Side-chain swaps in a minibinder against an HNH endonuclease

The target is an HNH endonuclease from a Chloroflexota bacterium.

Target sequence: MSRISRKLRSRIAAQARYRCGYCQTQEIVSGIPLTVEHIKPIAHGGSDNEENIWLSCRLCNETKGTLEKFLDAKTGKVVPLFNPRTQLWGEHFTWDETAVIIAGKTAVGRATVAALSLNSELRVRSRAIWVEAGWHPPSGFDKKDEL

Starting binder: SKSLIKAFMKALSKIAKKFLKKNGGSSSIKKLIKKIMKITKKIINKYGGDPEKIKDEFVQELVKLFKEAKDDKVFDLLEEVADQLREFVEKSQQ

Backbone model:
Amino acid sequence: MSRISRKLRSRIAAQARYRCGYCQTQEIVSGIPLTVEHIKPIAHGGSDNEENIWLSCRLCNETKGTLEKFLDAKTGKVVPLFNPRTQLWGEHFTWDETAVIIAGKTAVGRATVAALSLNSELRVRSRAIWVEAGWHPPSGFDKKDEL
Amino acid sequence: SKSLIKAFMKALSKIAKKFLKKNGGSSSIKKLIKKIMKITKKIINKYGGDPEKIKDEFVQELVKLFKEAKDDKVFDLLEEVADQLREFVEKSQQ
């Protein structure tokens, strides 16, 4: 794991409401502990300081790798990936009406969906099962989505 | 038009020369450049009169290539290609 303290990790987990910063997968629903997510990767000079740290599911963490930016297919521009520490999820993404597809609302959102494969077949199938069980989508964190 | 497509192809060739010189003829860079030029020619031959379809098809191929990018030099090359595609599309809309 990273060099961050147990107290720091616990604070960040609470701030993240135990959800992946990118795909919103809930830790309790998946049964897989979230991992430390470096906003700027260590390989590119990122730090273990709190301002560079969030949490993500293992799949998002591994797929992101050292990426910091990606192509937005709609505009043709390479843009920064969504930053879950400083940006609001609901400003850049939304769930479709079935809650199994994450749609990007902005260049950053669309680029992040593509870069991290947020709608891969396995993710969509898992979400569909969670919806049927009444465990998905998560609620509450983004005021826009609550209203 | 034919002149915008010609300028786009020339810009891609310039990027190719730049990256081949800079990277000592890396096998992965050579392979990527050949793939990009092949993809570009195919899309232009099929959709040469429709800049929006050229954009749509080329962007889909670029997304695939960006996901396969293993190192920063490959990523930098792809970013320059994406910039030239955007420039081509912008000029075609004037």

All structures, and the effect of every swap, are inferred from computation rather than measured.

1. The prediction for L62→R/K67→R/F75→L places it far below the starting design. Originally, binder K67 on helix 3 rests against target F70 and hydrogen-bonds to target S117 and the A114 backbone. Binder L62 grazes target L71, and binder F75 on helix 4 lies against target L67, K69 and V78. The variant has no reliable docked position, so no single swap can be blamed.

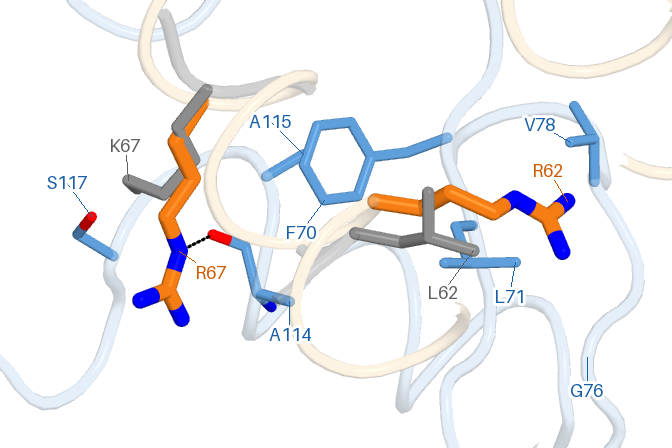
K67→R and L62→R near target F70, L71, A114 and S117, with old side chains gray, new ones orange and target residues blue. These views use one predicted model apiece and draw its polar contacts as dashes; the text follows the consensus of the predictions, so the two can differ.

2. The modelled binding outcome for F66→H, compared with the start, is a large loss. Binder F66 on helix 3 nestles against target F70, L71 and V78, all hydrophobic. With histidine, the binder's placement becomes uncertain. A smaller, more polar ring probably suits this greasy patch poorly.

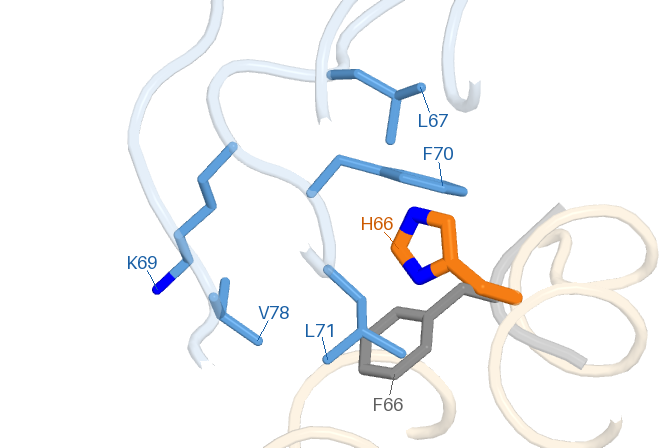
F66→H, overlaid on the earlier pose, near target F70, L71 and V78.

3. For V59→T/L62→I/E79→Y, predicted affinity falls sharply. In the start, binder V59 on helix 3 touches target A73, while binder E79 on helix 4 forms a salt bridge with target K69 and leans on target V78. No dependable complex emerges for the variant. Tyrosine cannot keep the charge pair, though its effect is not separable from the other swaps.

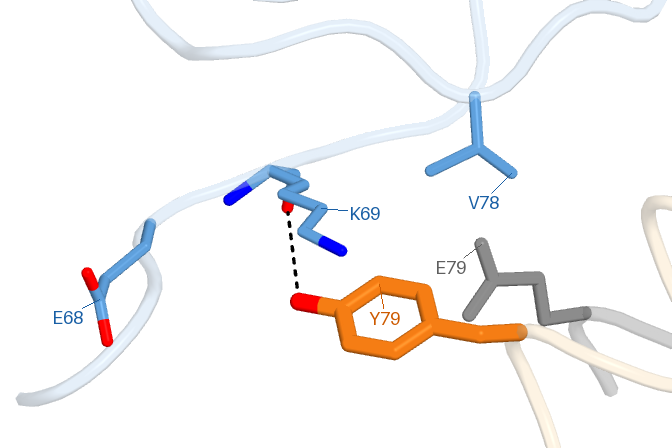
E79→Y beside target E68, K69 and V78.

4. Under V59→L/L62→F/F75→N, the interface is expected to become much weaker. Two side chains facing target A73 and L71 grow, and the binder ring that covered target L67, K69 and V78 becomes a small amide. Crowding and lost hydrophobic contact are both plausible, but the docking is too uncertain to tell.

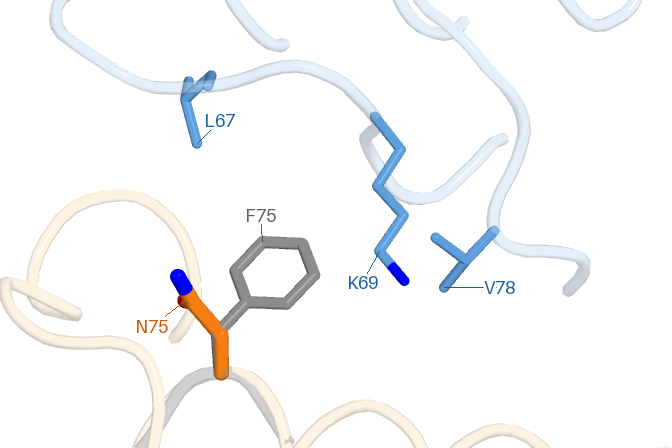
F75→N, overlaid on the earlier pose, near target L67, K69 and V78.

5. With E80→D in place, the binder is predicted to roughly match the start. Neither acid at this helix 4 position keeps a contact with the target, so shortening the side chain while retaining its charge seems to matter little. The swap is not kept.

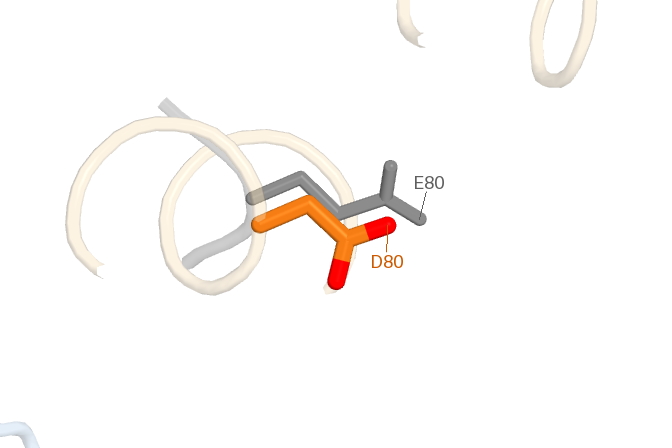
E80→D, with no target residue close enough to draw.

6. Computation ranks V63→A/F66→N/F75→Y far below the start. Binder V63 on helix 3 only brushes target F70, L71 and A73, whereas both binder phenylalanines sit against the target around its V78. The variant finds no convincing placement. Added polarity at the two ring positions is a possible cause.

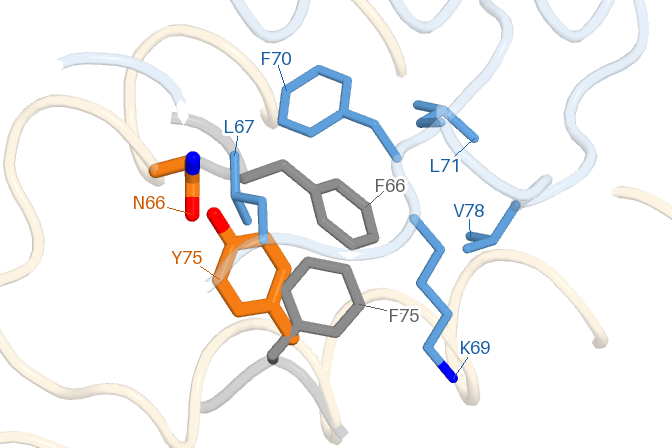
F75→Y and F66→N, overlaid on the earlier pose, near target K69, F70, L71 and V78.

7. The predicted result of F66→Y is a large loss of binding relative to the start. Tyrosine keeps the ring that met target F70, L71 and V78 and adds only a hydroxyl, yet the binder no longer docks reliably. Together with the histidine result, this suggests that the patch has little tolerance for polar atoms, and perhaps little spare room.

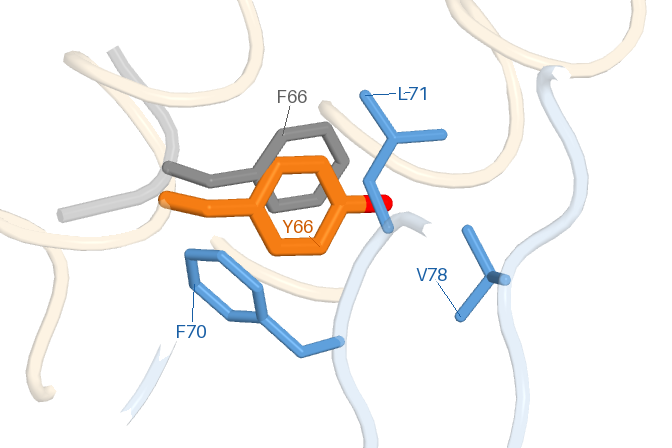
F66→Y beside target F70, L71 and V78.

8. For F75→L alone, computed affinity drops steeply. Phenylalanine reaches target L67, K69 and V78, while leucine holds no lasting contact with the target. Hydrophobic character is apparently not enough without the ring's reach and flat face. This swap could by itself account for the loss in step 1.

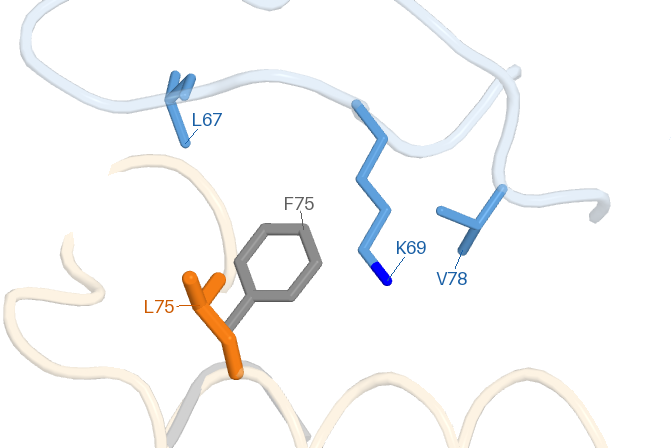
F75→L beside target L67, K69 and V78.

9. Under Q60→M/K67→Y/E79→Y, the modelled interface becomes much weaker. Binder Q60 on helix 3 only skims target A73, but binder K67 and E79 supply the hydrogen bonds to target A114 and S117 and the salt bridge to target K69. Tyrosines probably replace these charged groups poorly, although there is no trustworthy complex to confirm it.

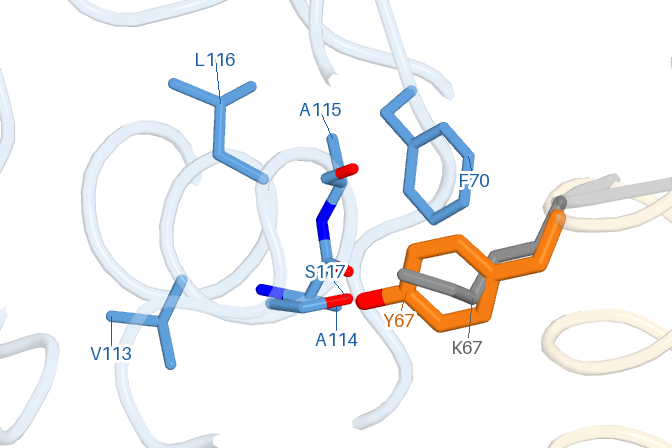
K67→Y, overlaid on the earlier pose, near target F70, A114 and S117.

10. With F66→Y/D72→R/E79→Y, the binder is predicted to fall far short of the start. Binder D72 on helix 4 originally makes only glancing contact with target H44, and the variant's placement is unresolved. Since F66→Y is damaging alone and the acid that pairs with target K69 also goes, this step says little about arginine at binder position 72.

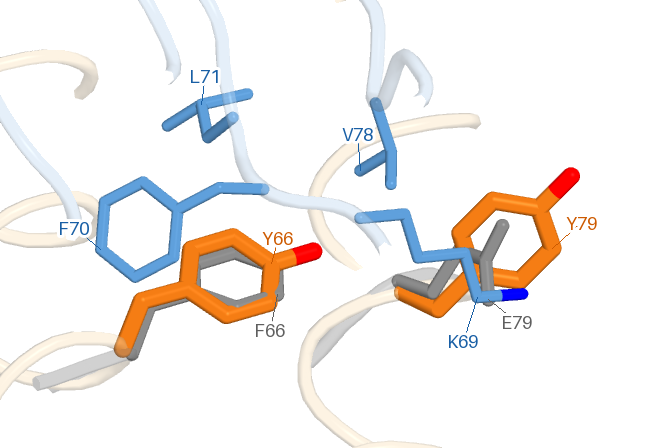
F66→Y and E79→Y, overlaid on the earlier pose, near target K69, F70, L71 and V78.

11. The prediction for E79→W puts it far below the start. Glutamate offers both a counter-charge to target K69 and contact with target V78, while tryptophan yields no credible docking. This single swap shows that the position matters in its own right. Lost charge, added bulk or both may be responsible.

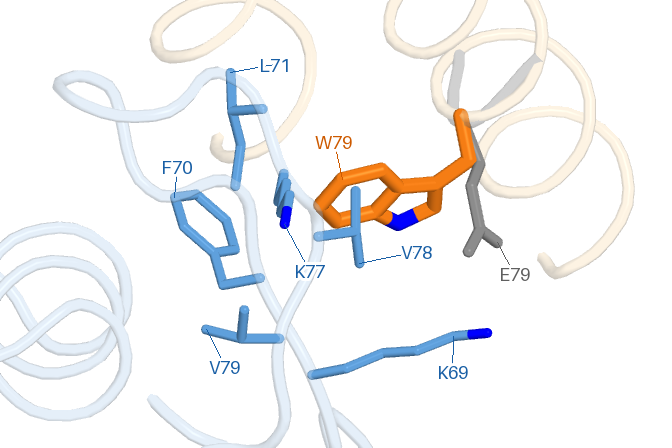
E79→W, overlaid on the earlier pose, near target K69, K77 and V78.

12. The computed binding outcome for L85→N, compared with the start, is a gain. Neither residue at this helix 4 position holds a contact with the target, but elsewhere binder D72 gains a hydrogen bond to target H44. The effect looks indirect, perhaps a small shift in how the helix sits. This variant becomes the best design so far.

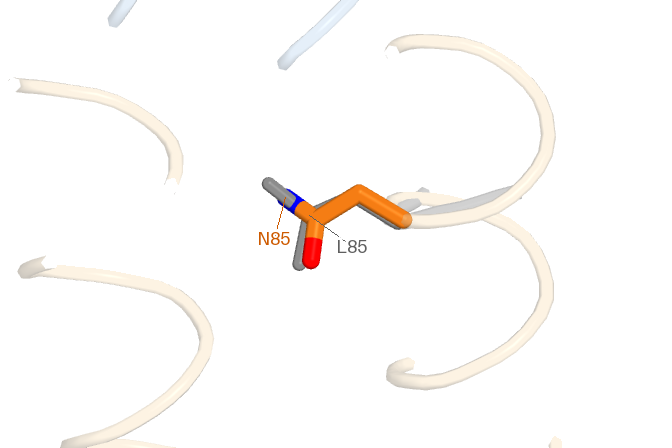
L85→N, with no target residue close enough to draw.

13. For M9→I, predicted affinity stays about level with the best design so far. The position is on binder helix 1, and neither hydrophobic side chain engages the target, which fits the lack of change. The design keeps M9.

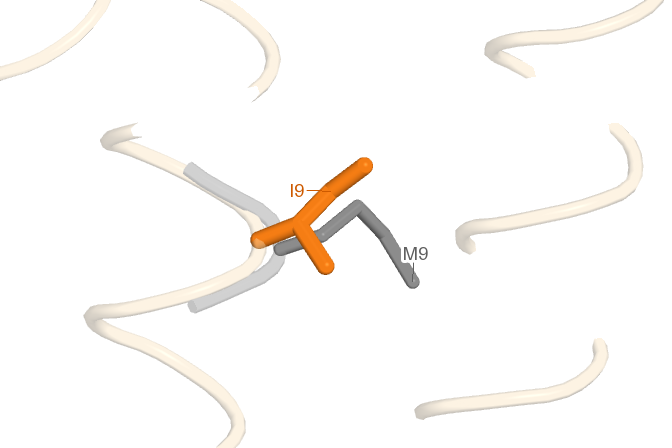
M9→I, with no target residue near enough to show.

14. Under S3→K/V74→L/E87→K, the interface is expected to become stronger. None of these binder positions, the first on helix 1 and the others on helix 4, steadily contacts the target before or after. Elsewhere, binder V59 gains contact with target L71, and binder R86 with target G76. Binder D72 loses its hydrogen bond to target H44, and binder F75 its contact with target L67. The binder may settle a little differently, but the contacts do not reveal which swap helps. All three join L85→N in the best design so far.

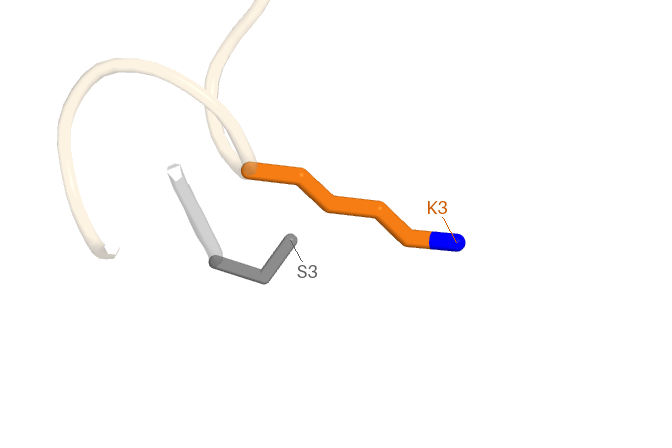
S3→K, with no target residue close enough to draw.

15. With V63→Q in place, the binder is predicted to about equal the best design so far. Valine only brushes the target, whereas glutamine lies against target F70 and L71 and hydrogen-bonds to the latter's backbone. Binder L62 also gains contact with target L71, and binder K67 with target A115. The added contacts bring no clear benefit, possibly because stripping water from the amide offsets them. The swap is not kept.

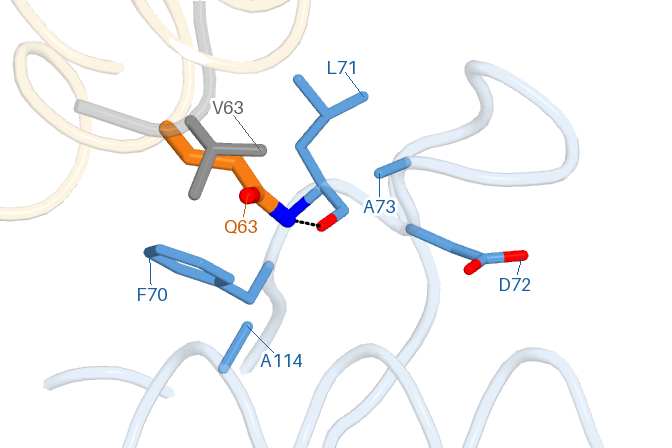
V63→Q beside target F70, L71 and A73.

16. Computation places F66→L/K67→L/E79→N far below the best design so far. The swaps remove the ring against target F70, L71 and V78, the amine that bonds to target A114 and S117, and the charge paired with target K69. No reliable complex remains, and the three effects cannot be separated.

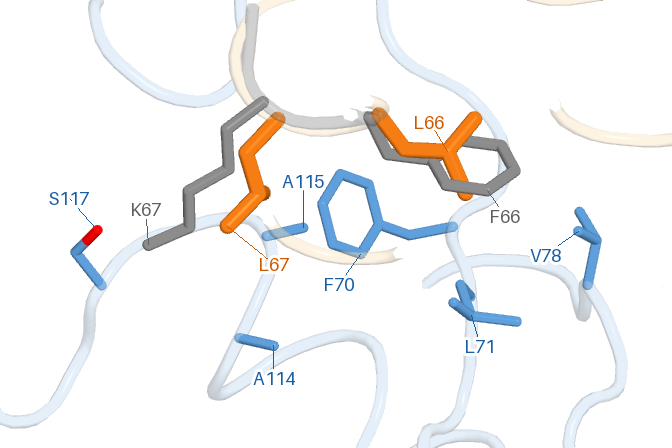
K67→L and F66→L, overlaid on the earlier pose, near target F70, L71, A114 and S117.

17. The modelled binding outcome for R86→K, against the best design so far, is a loss. On binder helix 4, arginine lies along target G76 and K77, while lysine keeps only the K77 contact. Binder V59 also loses touch with target L71. The charge is unchanged, so arginine's length and broad guanidinium group probably make the difference. The design keeps R86.

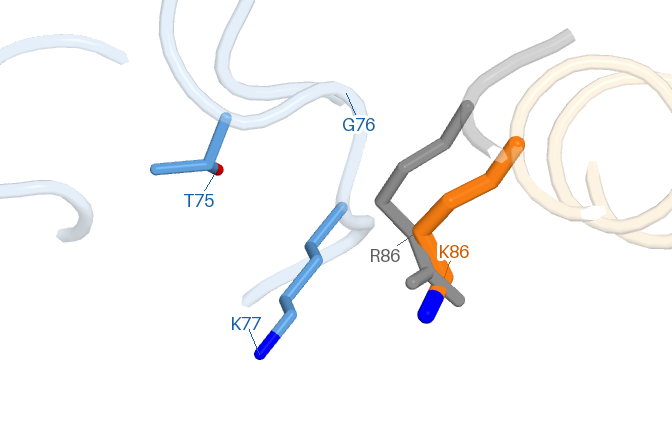
R86→K beside target T75, G76 and K77.

The best design overall comes from step 14 and carries S3→K/V74→L/L85→N/E87→K. It is predicted to bind far better than the start, and its interface is modelled with confidence.

Final binder: SKKLIKAFMKALSKIAKKFLKKNGGSSSIKKLIKKIMKITKKIINKYGGDPEKIKDEFVQELVKLFKEAKDDKLFDLLEEVADQNRKFVEKSQQ

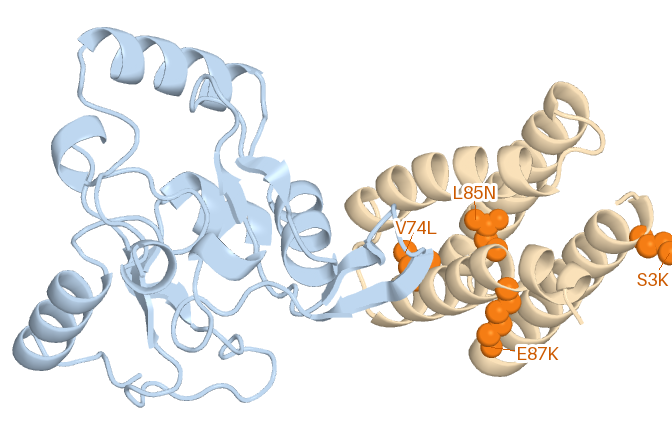
The whole final complex, with the target pale blue, the binder pale orange and side chains that differ from the start as orange spheres.

The predictions favor a binder whose helices 3 and 4 present two phenylalanines: F66 against target F70, L71 and V78, and F75 against target K69 and V78. Around them, they favor an acid at binder position 79 to pair with target K69, and arginine at 86 to lie along target G76 and K77. The final design also keeps a small hydrophobic V59 against target L71 and A73, and K67 hydrogen-bonded to target S117 and the A114 backbone. Those two binder positions are only changed alongside others, so their requirements are less certain.

The swaps to avoid, by these predictions, are polar rings at binder position 66, leucine at 75, a bulky neutral residue at 79 and, less severely, lysine at 86. Extra contacts alone need not help, as glutamine at 63 shows. The predicted gains come from leaving the contact residues intact and changing positions that have no steady contact with the target.